# Antibody Fv replacements against L-rhamnose mutarotase

The target is a bacterial L-rhamnose mutarotase: MKSMSPVGSVLKLRPNCYEEYKRRHDGLWPELADLMRENGINMVIYRFEDFIFCYGTAPSDEMWERVNRHSISQRWNEYMKDVLETDKEGKLIVHRLNQAFCFGDFP

The starting Fv, numbered sequentially along each chain: VH: EVKLLESGPGLVAPSESLSITCTISGFSLNIGHISWIRQPPGKGLEWLGVISDLGRTRFNSLFKSRLSITRDNSKSQVFLEMDSLQTDDTAMYYCAKHETPPNLGYWGQGTSVTVSS VL: EIVMTQSPKFMSTSIGDRVNITCKATQNIDDLLTWYQQKPGQSPQALIFLATKRSTGVPARFTGSGSGTDFTLTINNVKSEDLADYFCLQAASYPFTFGSGTKLEIK

Predicted starting complex, target first:
């Protein structure tokens, strides 16, 4: 049985930014897709109102850390700041979620 | 200042193999993704393939069976190998560094390869 | 594969003129299009990235417009130093593909 490291998170869109958010993800940078694929990342994102719910898995916490610290990911996060809410320091506001329930093949 | 420099054989006989080295300097960060591009005399640009910073490759399907791209990050070098050259493989060969947002932002000066008997 | 159709193939113009070069993609590439200039005997150099953003040091007379599938490079007030080949590149998905090029000549 393969051990996977799941992450659930929520971000909030800036007003009227969902269409642009989706456009950018539909045109995900090839280099970012390479980084994610090569580190075994799986990810699905759902929208409700102005909230963006992300669930992803990686083979380990080390793989998540490697992706998250990579300059490509940092450039993507900077690129996304005009469509997602940021704190006073200009960082993306990311709310980590506790997993309430899991059924089936999800970790 | 980011610099890329191609080094290749210049002249290659038909049916032989081509080997070109791209040496990259001027980074404060890792080398990143490197693409290879060629330009036949008087013609447009042809994208050959890419190697990611982790060493994975993708190739243009027209050339895939003849190409190999590898890298040695300790030497800041990327290598293009092409087999079974024919006269229509005569071109200027370039390496280029990817940027994000996506584009080929830094190009080498190119190296001329002539395939002739 | 995304085919980039570039026109015109050749353009002969006079100093001071306005020139338009177009690229059309066979599918949506959002704004992931770059315009390159290649002067005689030189390698390509980026002029415009993200369809509309000038690269560092590029004169304001070069402008890019469009998104989705239709893109235009405009050269205002053409100068003798603008003698070059011009190419578009889509970098939205592998394989990366170039337009066939436009040779700009000065009368």
């Amino acid at each position: 049985m393969k051990s996977m490291s799941p992450v659930g998170s929520v971000l909030k869109l800036r007003p009227n930014c969902y269409e642009e958010y989706k456009r950018r993800h539909d045109g995900l940078w090839p280099e970012l897709a390479d980084l994610m694929r090569e580190n075994g990342i799986n990810m699905v994102i759902y929208r409700f109102e102005d909230f963006i719910f992300c669930y992803g898995t990686a083979p380990s916490d080390e793989m998540w850390e490697r992706v998250n610290r990579h300059s490509i990911s940092q450039r993507w996060n900077e690129y996304m700041k005009d469509v997602l809410e940021t704190d006073k320091e200009g960082k993306l506001i990311v709310h980590r979620l506790n997993q309430a329930f899991c059924f089936g093949d999800f970790p | 200042e980011v610099k890329l420099l191609e080094s290749g054989p210049g002249l290659v006989a038909p049916s032989e193999s081509l080997s070109i080295t791209c040496t990259i300097s001027g980074f404060s960060l890792n080398i990143g993704h490197i693409s290879w591009i060629r330009q036949p005399p008087g013609k447009g640009l042809e994208w050959l393939g890419v190697i990611s910073d982790l060493g994975r490759t993708r190739f243009n399907s027209l050339f895939k069976s003849r190409l190999s791209i590898t890298r040695d990050n300790s030497k800041s070098q990327v290598f293009l190998e092409m087999d079974s050259l024919q006269t229509d493989d005569t071109a200027m060969y370039y390496c280029a560094k990817h940027e994000t947002p996506p584009n080929l932002g830094y190009w080498g000066q190119g190296t001329s390869v002539t395939v002739s008997s | 594969e995304i085919v980039m159709t570039q026109s015109p193939k050749f353009m002969s113009t006079s100093i001071g003129d306005r020139v338009n070069i177009t690229c059309k993609a066979t599918q949506n590439i959002d704004d992931l299009l770059t315009w390159y200039q290649q002067k005689p005997g030189q390698s390509p150099q980026a002029l415009i990235f993200l369809a509309t953003k000038r690269s560092t040091g590029v004169p304001a007379r070069f402008t890019g417009s469009g998104s989705g599938t239709d893109f235009t490079l405009t050269i205002n007030n053409v100068k003798s130093e603008d003698l070059a080949d011009y190419f578009c590149l889509q970098a939205a998905s592998y394989p990366f593909t170039f337009g066939s090029g436009t040779k700009l000549e000065i009368k």

Every complex described here is a computer model, and every binding outcome is a prediction rather than a measurement.

## Heavy P101G

Predicted affinity falls sharply with heavy P101G. In the parent sequence, this CDR-H3 proline rests against the target's W29, while the glycine candidate has no reliable modeled pose. Glycine removes both the ring and its restraint on the backbone, so the loop may lose shape as well as contact.

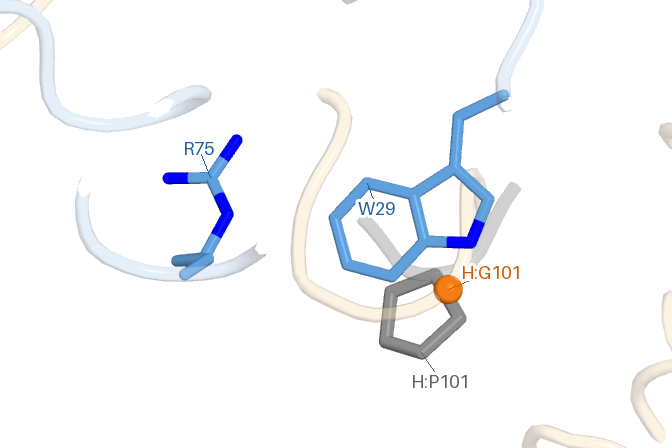
Heavy P101G near target W29 and R75, with the old side chain gray, the new one orange and target residues blue. Only one of the repeated predictions is pictured each time, with dashes for its possible hydrogen bonds; the text goes by what most predictions agree on, which may be fewer bonds.

## Light S93Y

Light S93Y comes out far behind in the prediction. The CDR-L3 serine only grazes target P30, and with tyrosine the complex cannot be modeled with confidence. A bulky, rigid ring may not fit here, though there are no dependable contacts to confirm that.

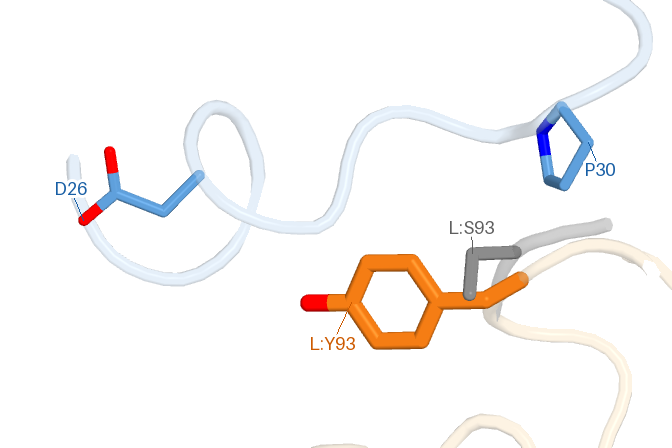
Light S93Y with target D26 and P30.

## Light A91Y

With light A91Y, predicted affinity decreases steeply. This alanine, also in CDR-L3, just brushes target P30, and its replacement leaves no trustworthy pose. Position 91 commonly lies near the junction of the heavy and light chains, so tyrosine might disturb the binding surface itself.

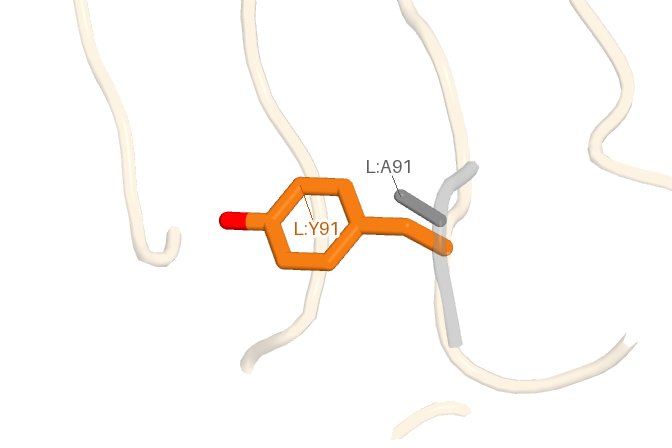
Light A91Y, with no target residue near enough to draw.

## Light Y94W

Predicted affinity rises with light Y94W. The CDR-L3 tyrosine touches target P30 and D34 and hydrogen-bonds to D34. Tryptophan keeps only the P30 contact, but its broader ring plausibly makes a better partner for proline.

The heavy chain adjusts too. Heavy N30 reaches target H70, heavy H33 settles against target D34, and heavy P102 trades target P30 for E31, while heavy H98 loses its packing with E31. The gain may partly reflect this resettling. This candidate becomes the parent sequence.

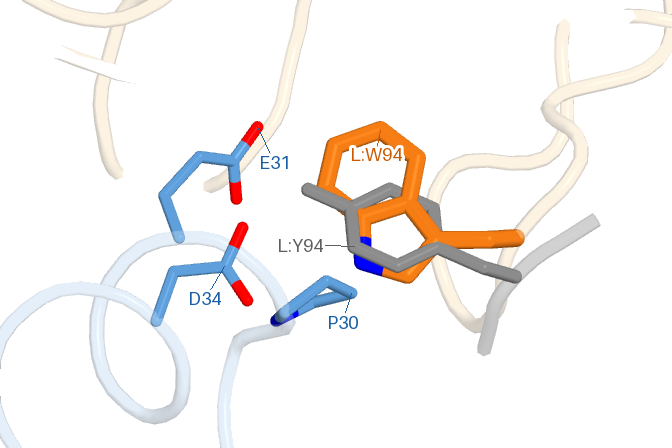
Light Y94W beside target P30, E31 and D34.

## Heavy H33R

Heavy H33R brings a large decrease in predicted affinity. The CDR-H1 histidine lies against target E31 and D34, hydrogen-bonding to D34. Arginine gives up D34, stays against E31, bonds to its backbone and forms a salt bridge with target E38.

Light W94 picks up contacts with target E31 and D34, and heavy T100 meets target R75. However, heavy N30 leaves target H70, and heavy T100 and P102 leave E31. The charge suits this acidic patch, so the likelier problem is that the longer side chain unsettles its neighbors.

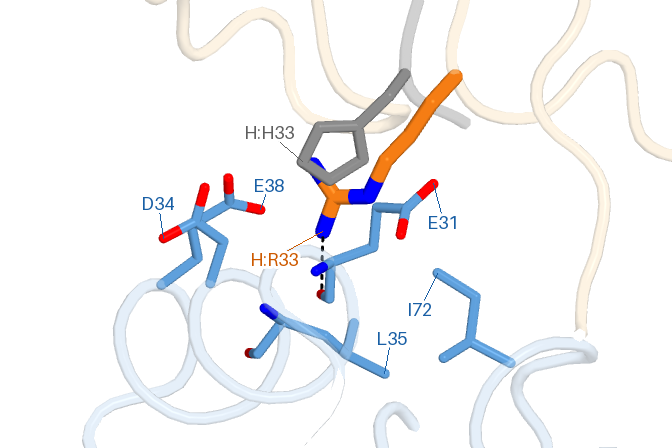
Heavy H33R among target E31, D34, L35, E38 and I72.

## Light D30F

Light D30F comes out ahead in the prediction. The CDR-L1 aspartate sits against target R23 and forms a salt bridge with it. Phenylalanine instead lies over target D26 and G27, and heavy P102 slips off target E31.

Glycine leaves backbone exposed for a flat ring to cover, which may be worth more than a solvent-exposed charge pair. Removing a negative charge near target D26 could also help. The replacement joins light Y94W in the parent sequence.

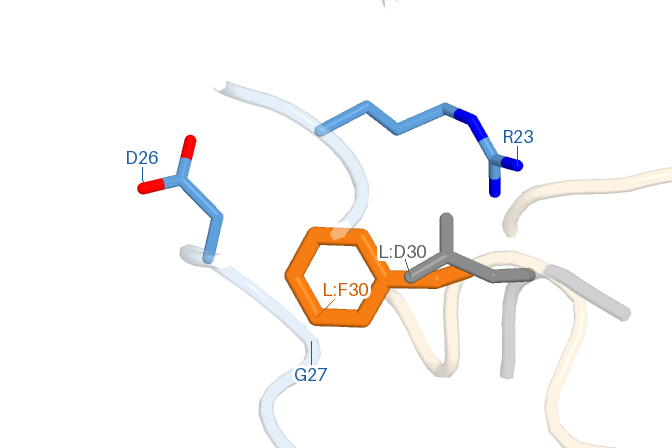
Light D30F with target R23, D26 and G27.

## Light F30G

Predicted affinity falls with light F30G. The contacts with target D26 and G27 disappear, leaving a faint touch on R23. Since glycine is also uncharged, this suggests that the ring itself contributes, beyond any benefit of removing aspartate. Phenylalanine stays.

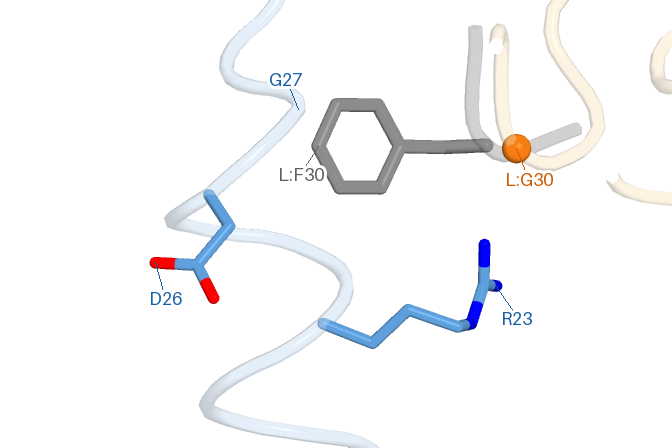
Light F30G near target R23, D26 and G27.

## Heavy P101L

The heavy P101L candidate lands far behind in the prediction. Leucine contacts target E31 instead of W29, and neighboring heavy T100 loses its hold on target W29, E31 and I72. Together with the glycine result, this implies that proline sets the shape of CDR-H3 in a way that hydrophobic bulk cannot.

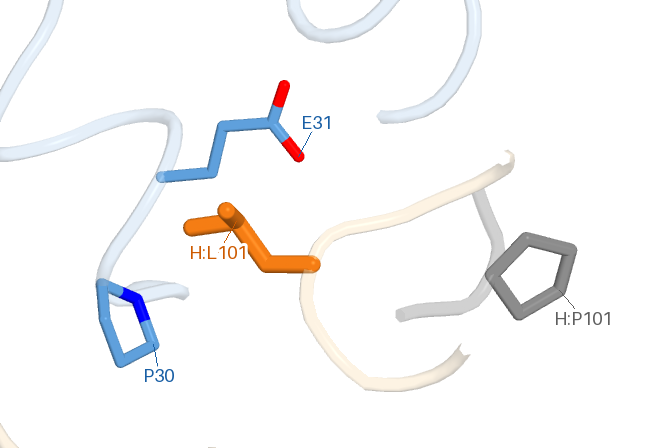
Heavy P101L near target P30 and E31, with the old binder laid onto the new pose.

## Light S93M

Predicted affinity is essentially unchanged by light S93M. Like serine, methionine only skims target P30. Its flexible chain can perhaps bend out of the way where tyrosine's ring could not, although tyrosine was tried in an earlier parent sequence. Serine is retained.

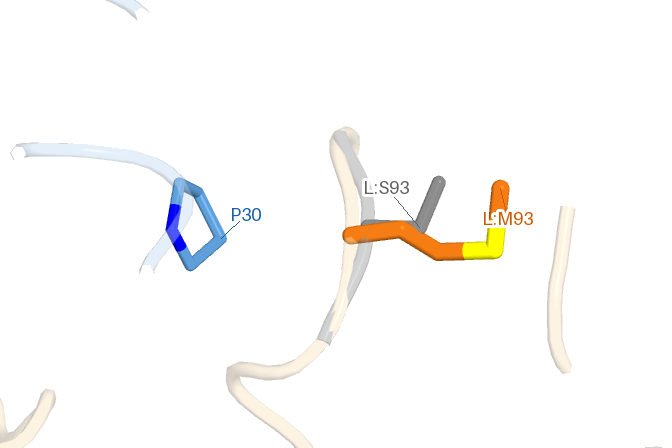
Light S93M beside target P30.

## Heavy T100S

Predicted affinity increases with heavy T100S. The CDR-H3 threonine nestles among target W29, E31 and I72, with a backbone hydrogen bond to target R75. Serine keeps that bond and the W29 contact, releases E31 and I72, and comes up against R75. Heavy N30 also gains a hydrogen bond to the backbone of target S71.

Dropping threonine's methyl group may let the loop sit more comfortably in a tight space. This replacement is carried into the parent sequence.

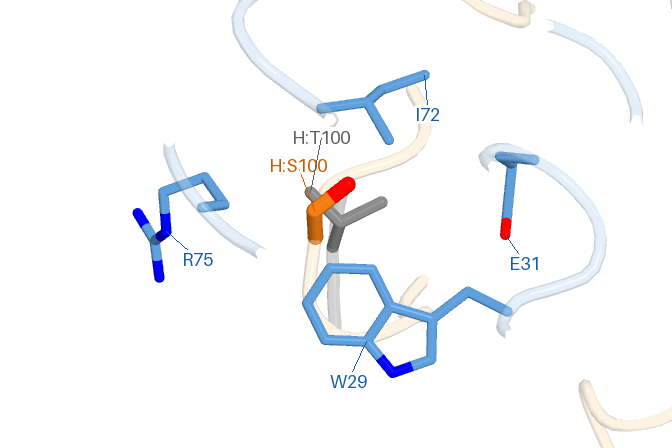
Heavy T100S amid target W29, E31, I72 and R75.

## Heavy P102E

Heavy P102E comes out about level in the prediction and is not kept. This CDR-H3 proline touches target W29, whereas glutamate finds no lasting partner. Heavy S100 stops leaning on target R75 but hydrogen-bonds to target E31, heavy E99 forms a salt bridge with R75, and light W94 hydrogen-bonds to target D34. These gains may offset the losses.

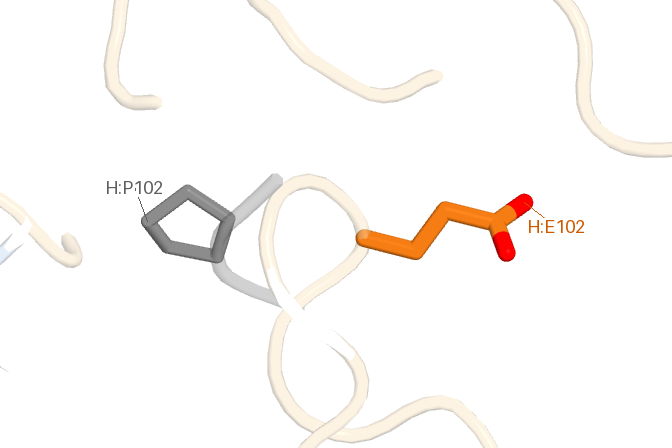
Heavy P102E, with the old binder laid onto the new pose and no target residue close enough to show.

## Heavy S100G

With heavy S100G, predicted affinity holds steady. Glycine loses serine's packing with target W29 and R75 but preserves the backbone hydrogen bond to R75. Heavy E99 pairs with R75, and light W94 bonds to target D34. Small size and backbone placement seem to matter more here than the hydroxyl. Serine remains in the parent sequence.

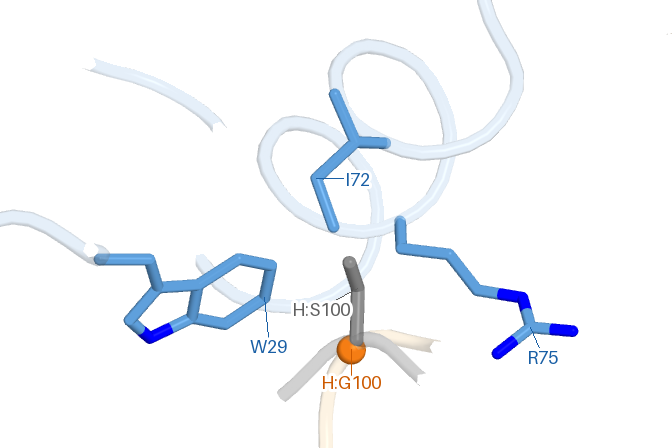
Heavy S100G with target W29, I72 and R75.

## Heavy L29Y

Heavy L29Y makes no real difference to predicted affinity and is set aside. The CDR-H1 leucine touches target S71, while tyrosine makes no consistent contact, and heavy N30 loses its bond to the S71 backbone. These interactions apparently contribute little.

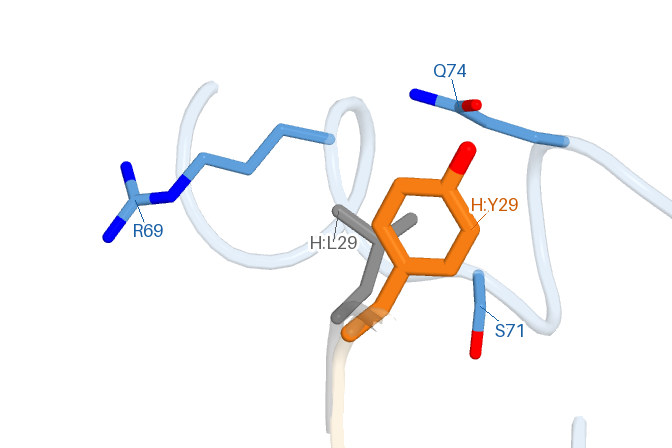
Heavy L29Y near target R69, S71 and Q74.

## Heavy P102N

The prediction puts heavy P102N roughly even with the parent sequence, which stands. Asparagine gives up target W29 without finding another stable contact. As with glutamate, heavy E99 pairs with target R75, and heavy S100 exchanges its R75 packing for a hydrogen bond to target E31. Heavy P101 now touches R75 too. The loop appears able to absorb a polar residue at 102.

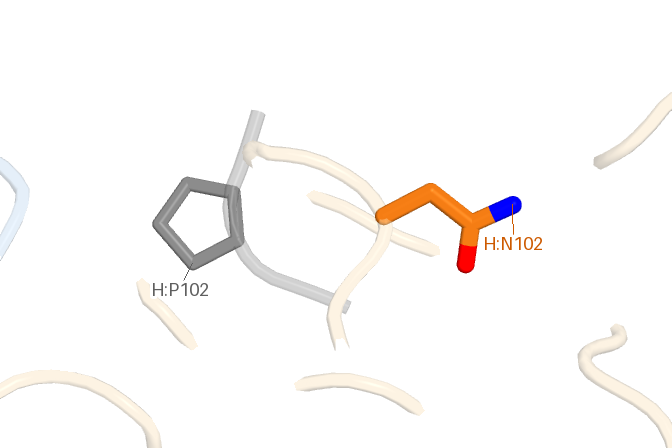
Heavy P102N, with the old binder laid onto the new pose and no target residue within drawing range.

## Heavy N30T

Predicted affinity stays about the same with heavy N30T, so asparagine remains. It rests on target H70 and bonds to the backbone of target S71, whereas threonine hardly reaches H70. Heavy L29 also leaves S71, and heavy H33 loses its packing with target D34. The S71 bond therefore looks unlikely to explain the earlier gain from heavy T100S.

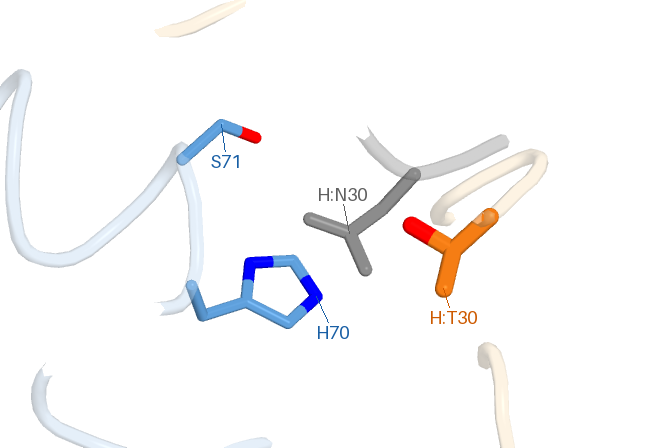
Heavy N30T beside target H70 and S71.

## Heavy L29S

Heavy L29S leaves predicted affinity about where it was and is not adopted. Serine makes only glancing contact with target S71, where leucine sat snugly, and heavy N30 again loses its bond to that backbone. With both larger and smaller side chains tolerated, this position seems peripheral.

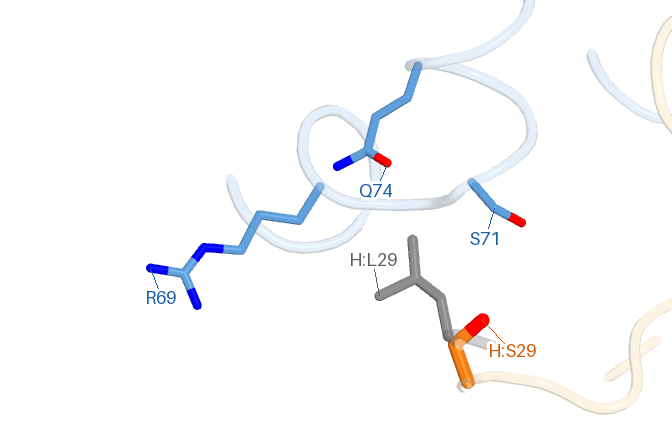
Heavy L29S near target R69, S71 and Q74.

## The resulting design and what the target favors

The best design combines light D30F/Y94W with heavy T100S. It comes out far ahead of the starting Fv in the prediction, with a confidently modeled interface.

Its sequence is: VH: EVKLLESGPGLVAPSESLSITCTISGFSLNIGHISWIRQPPGKGLEWLGVISDLGRTRFNSLFKSRLSITRDNSKSQVFLEMDSLQTDDTAMYYCAKHESPPNLGYWGQGTSVTVSS VL: EIVMTQSPKFMSTSIGDRVNITCKATQNIFDLLTWYQQKPGQSPQALIFLATKRSTGVPARFTGSGSGTDFTLTINNVKSEDLADYFCLQAASWPFTFGSGTKLEIK

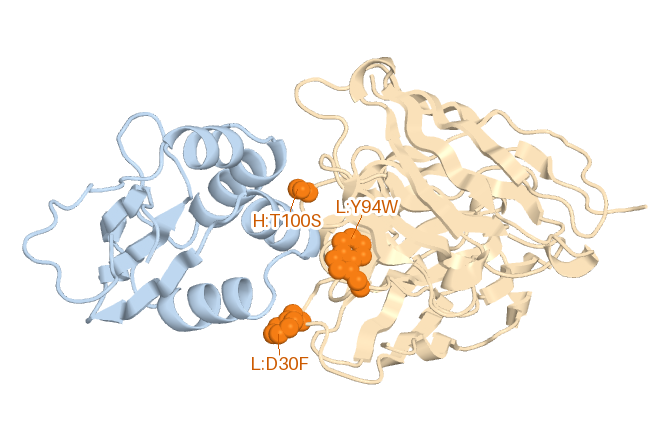
The whole final complex, with the target pale blue, the binder pale orange and side chains that differ from the start as orange spheres.

The predictions favor aromatic rings over the target's D26 to E31 stretch: phenylalanine at light 30 covering D26 and G27, and tryptophan at light 94 against P30 and E31. Near target W29 and R75, they favor proline at heavy 101 and a small residue, serine or glycine, at heavy 100, whose backbone bonds to R75. At target E31 and D34, histidine at heavy 33 is strongly preferred to arginine.

Polar contacts surround this core in the model, though their importance is untested. Heavy H98 bonds to target E31, heavy S52 to target E38 and heavy D53 to target H70. Salt bridges join heavy R58 to target D34 and light D31 to target R23.

Heavy 29, 30 and 102 tolerate the replacements tried without a predicted gain, as does light 93 with methionine. The predictions argue against replacing heavy P101, putting tyrosine at light 91 or 93, removing the ring at light 30, or assuming that a new salt bridge will make up for a poorer fit.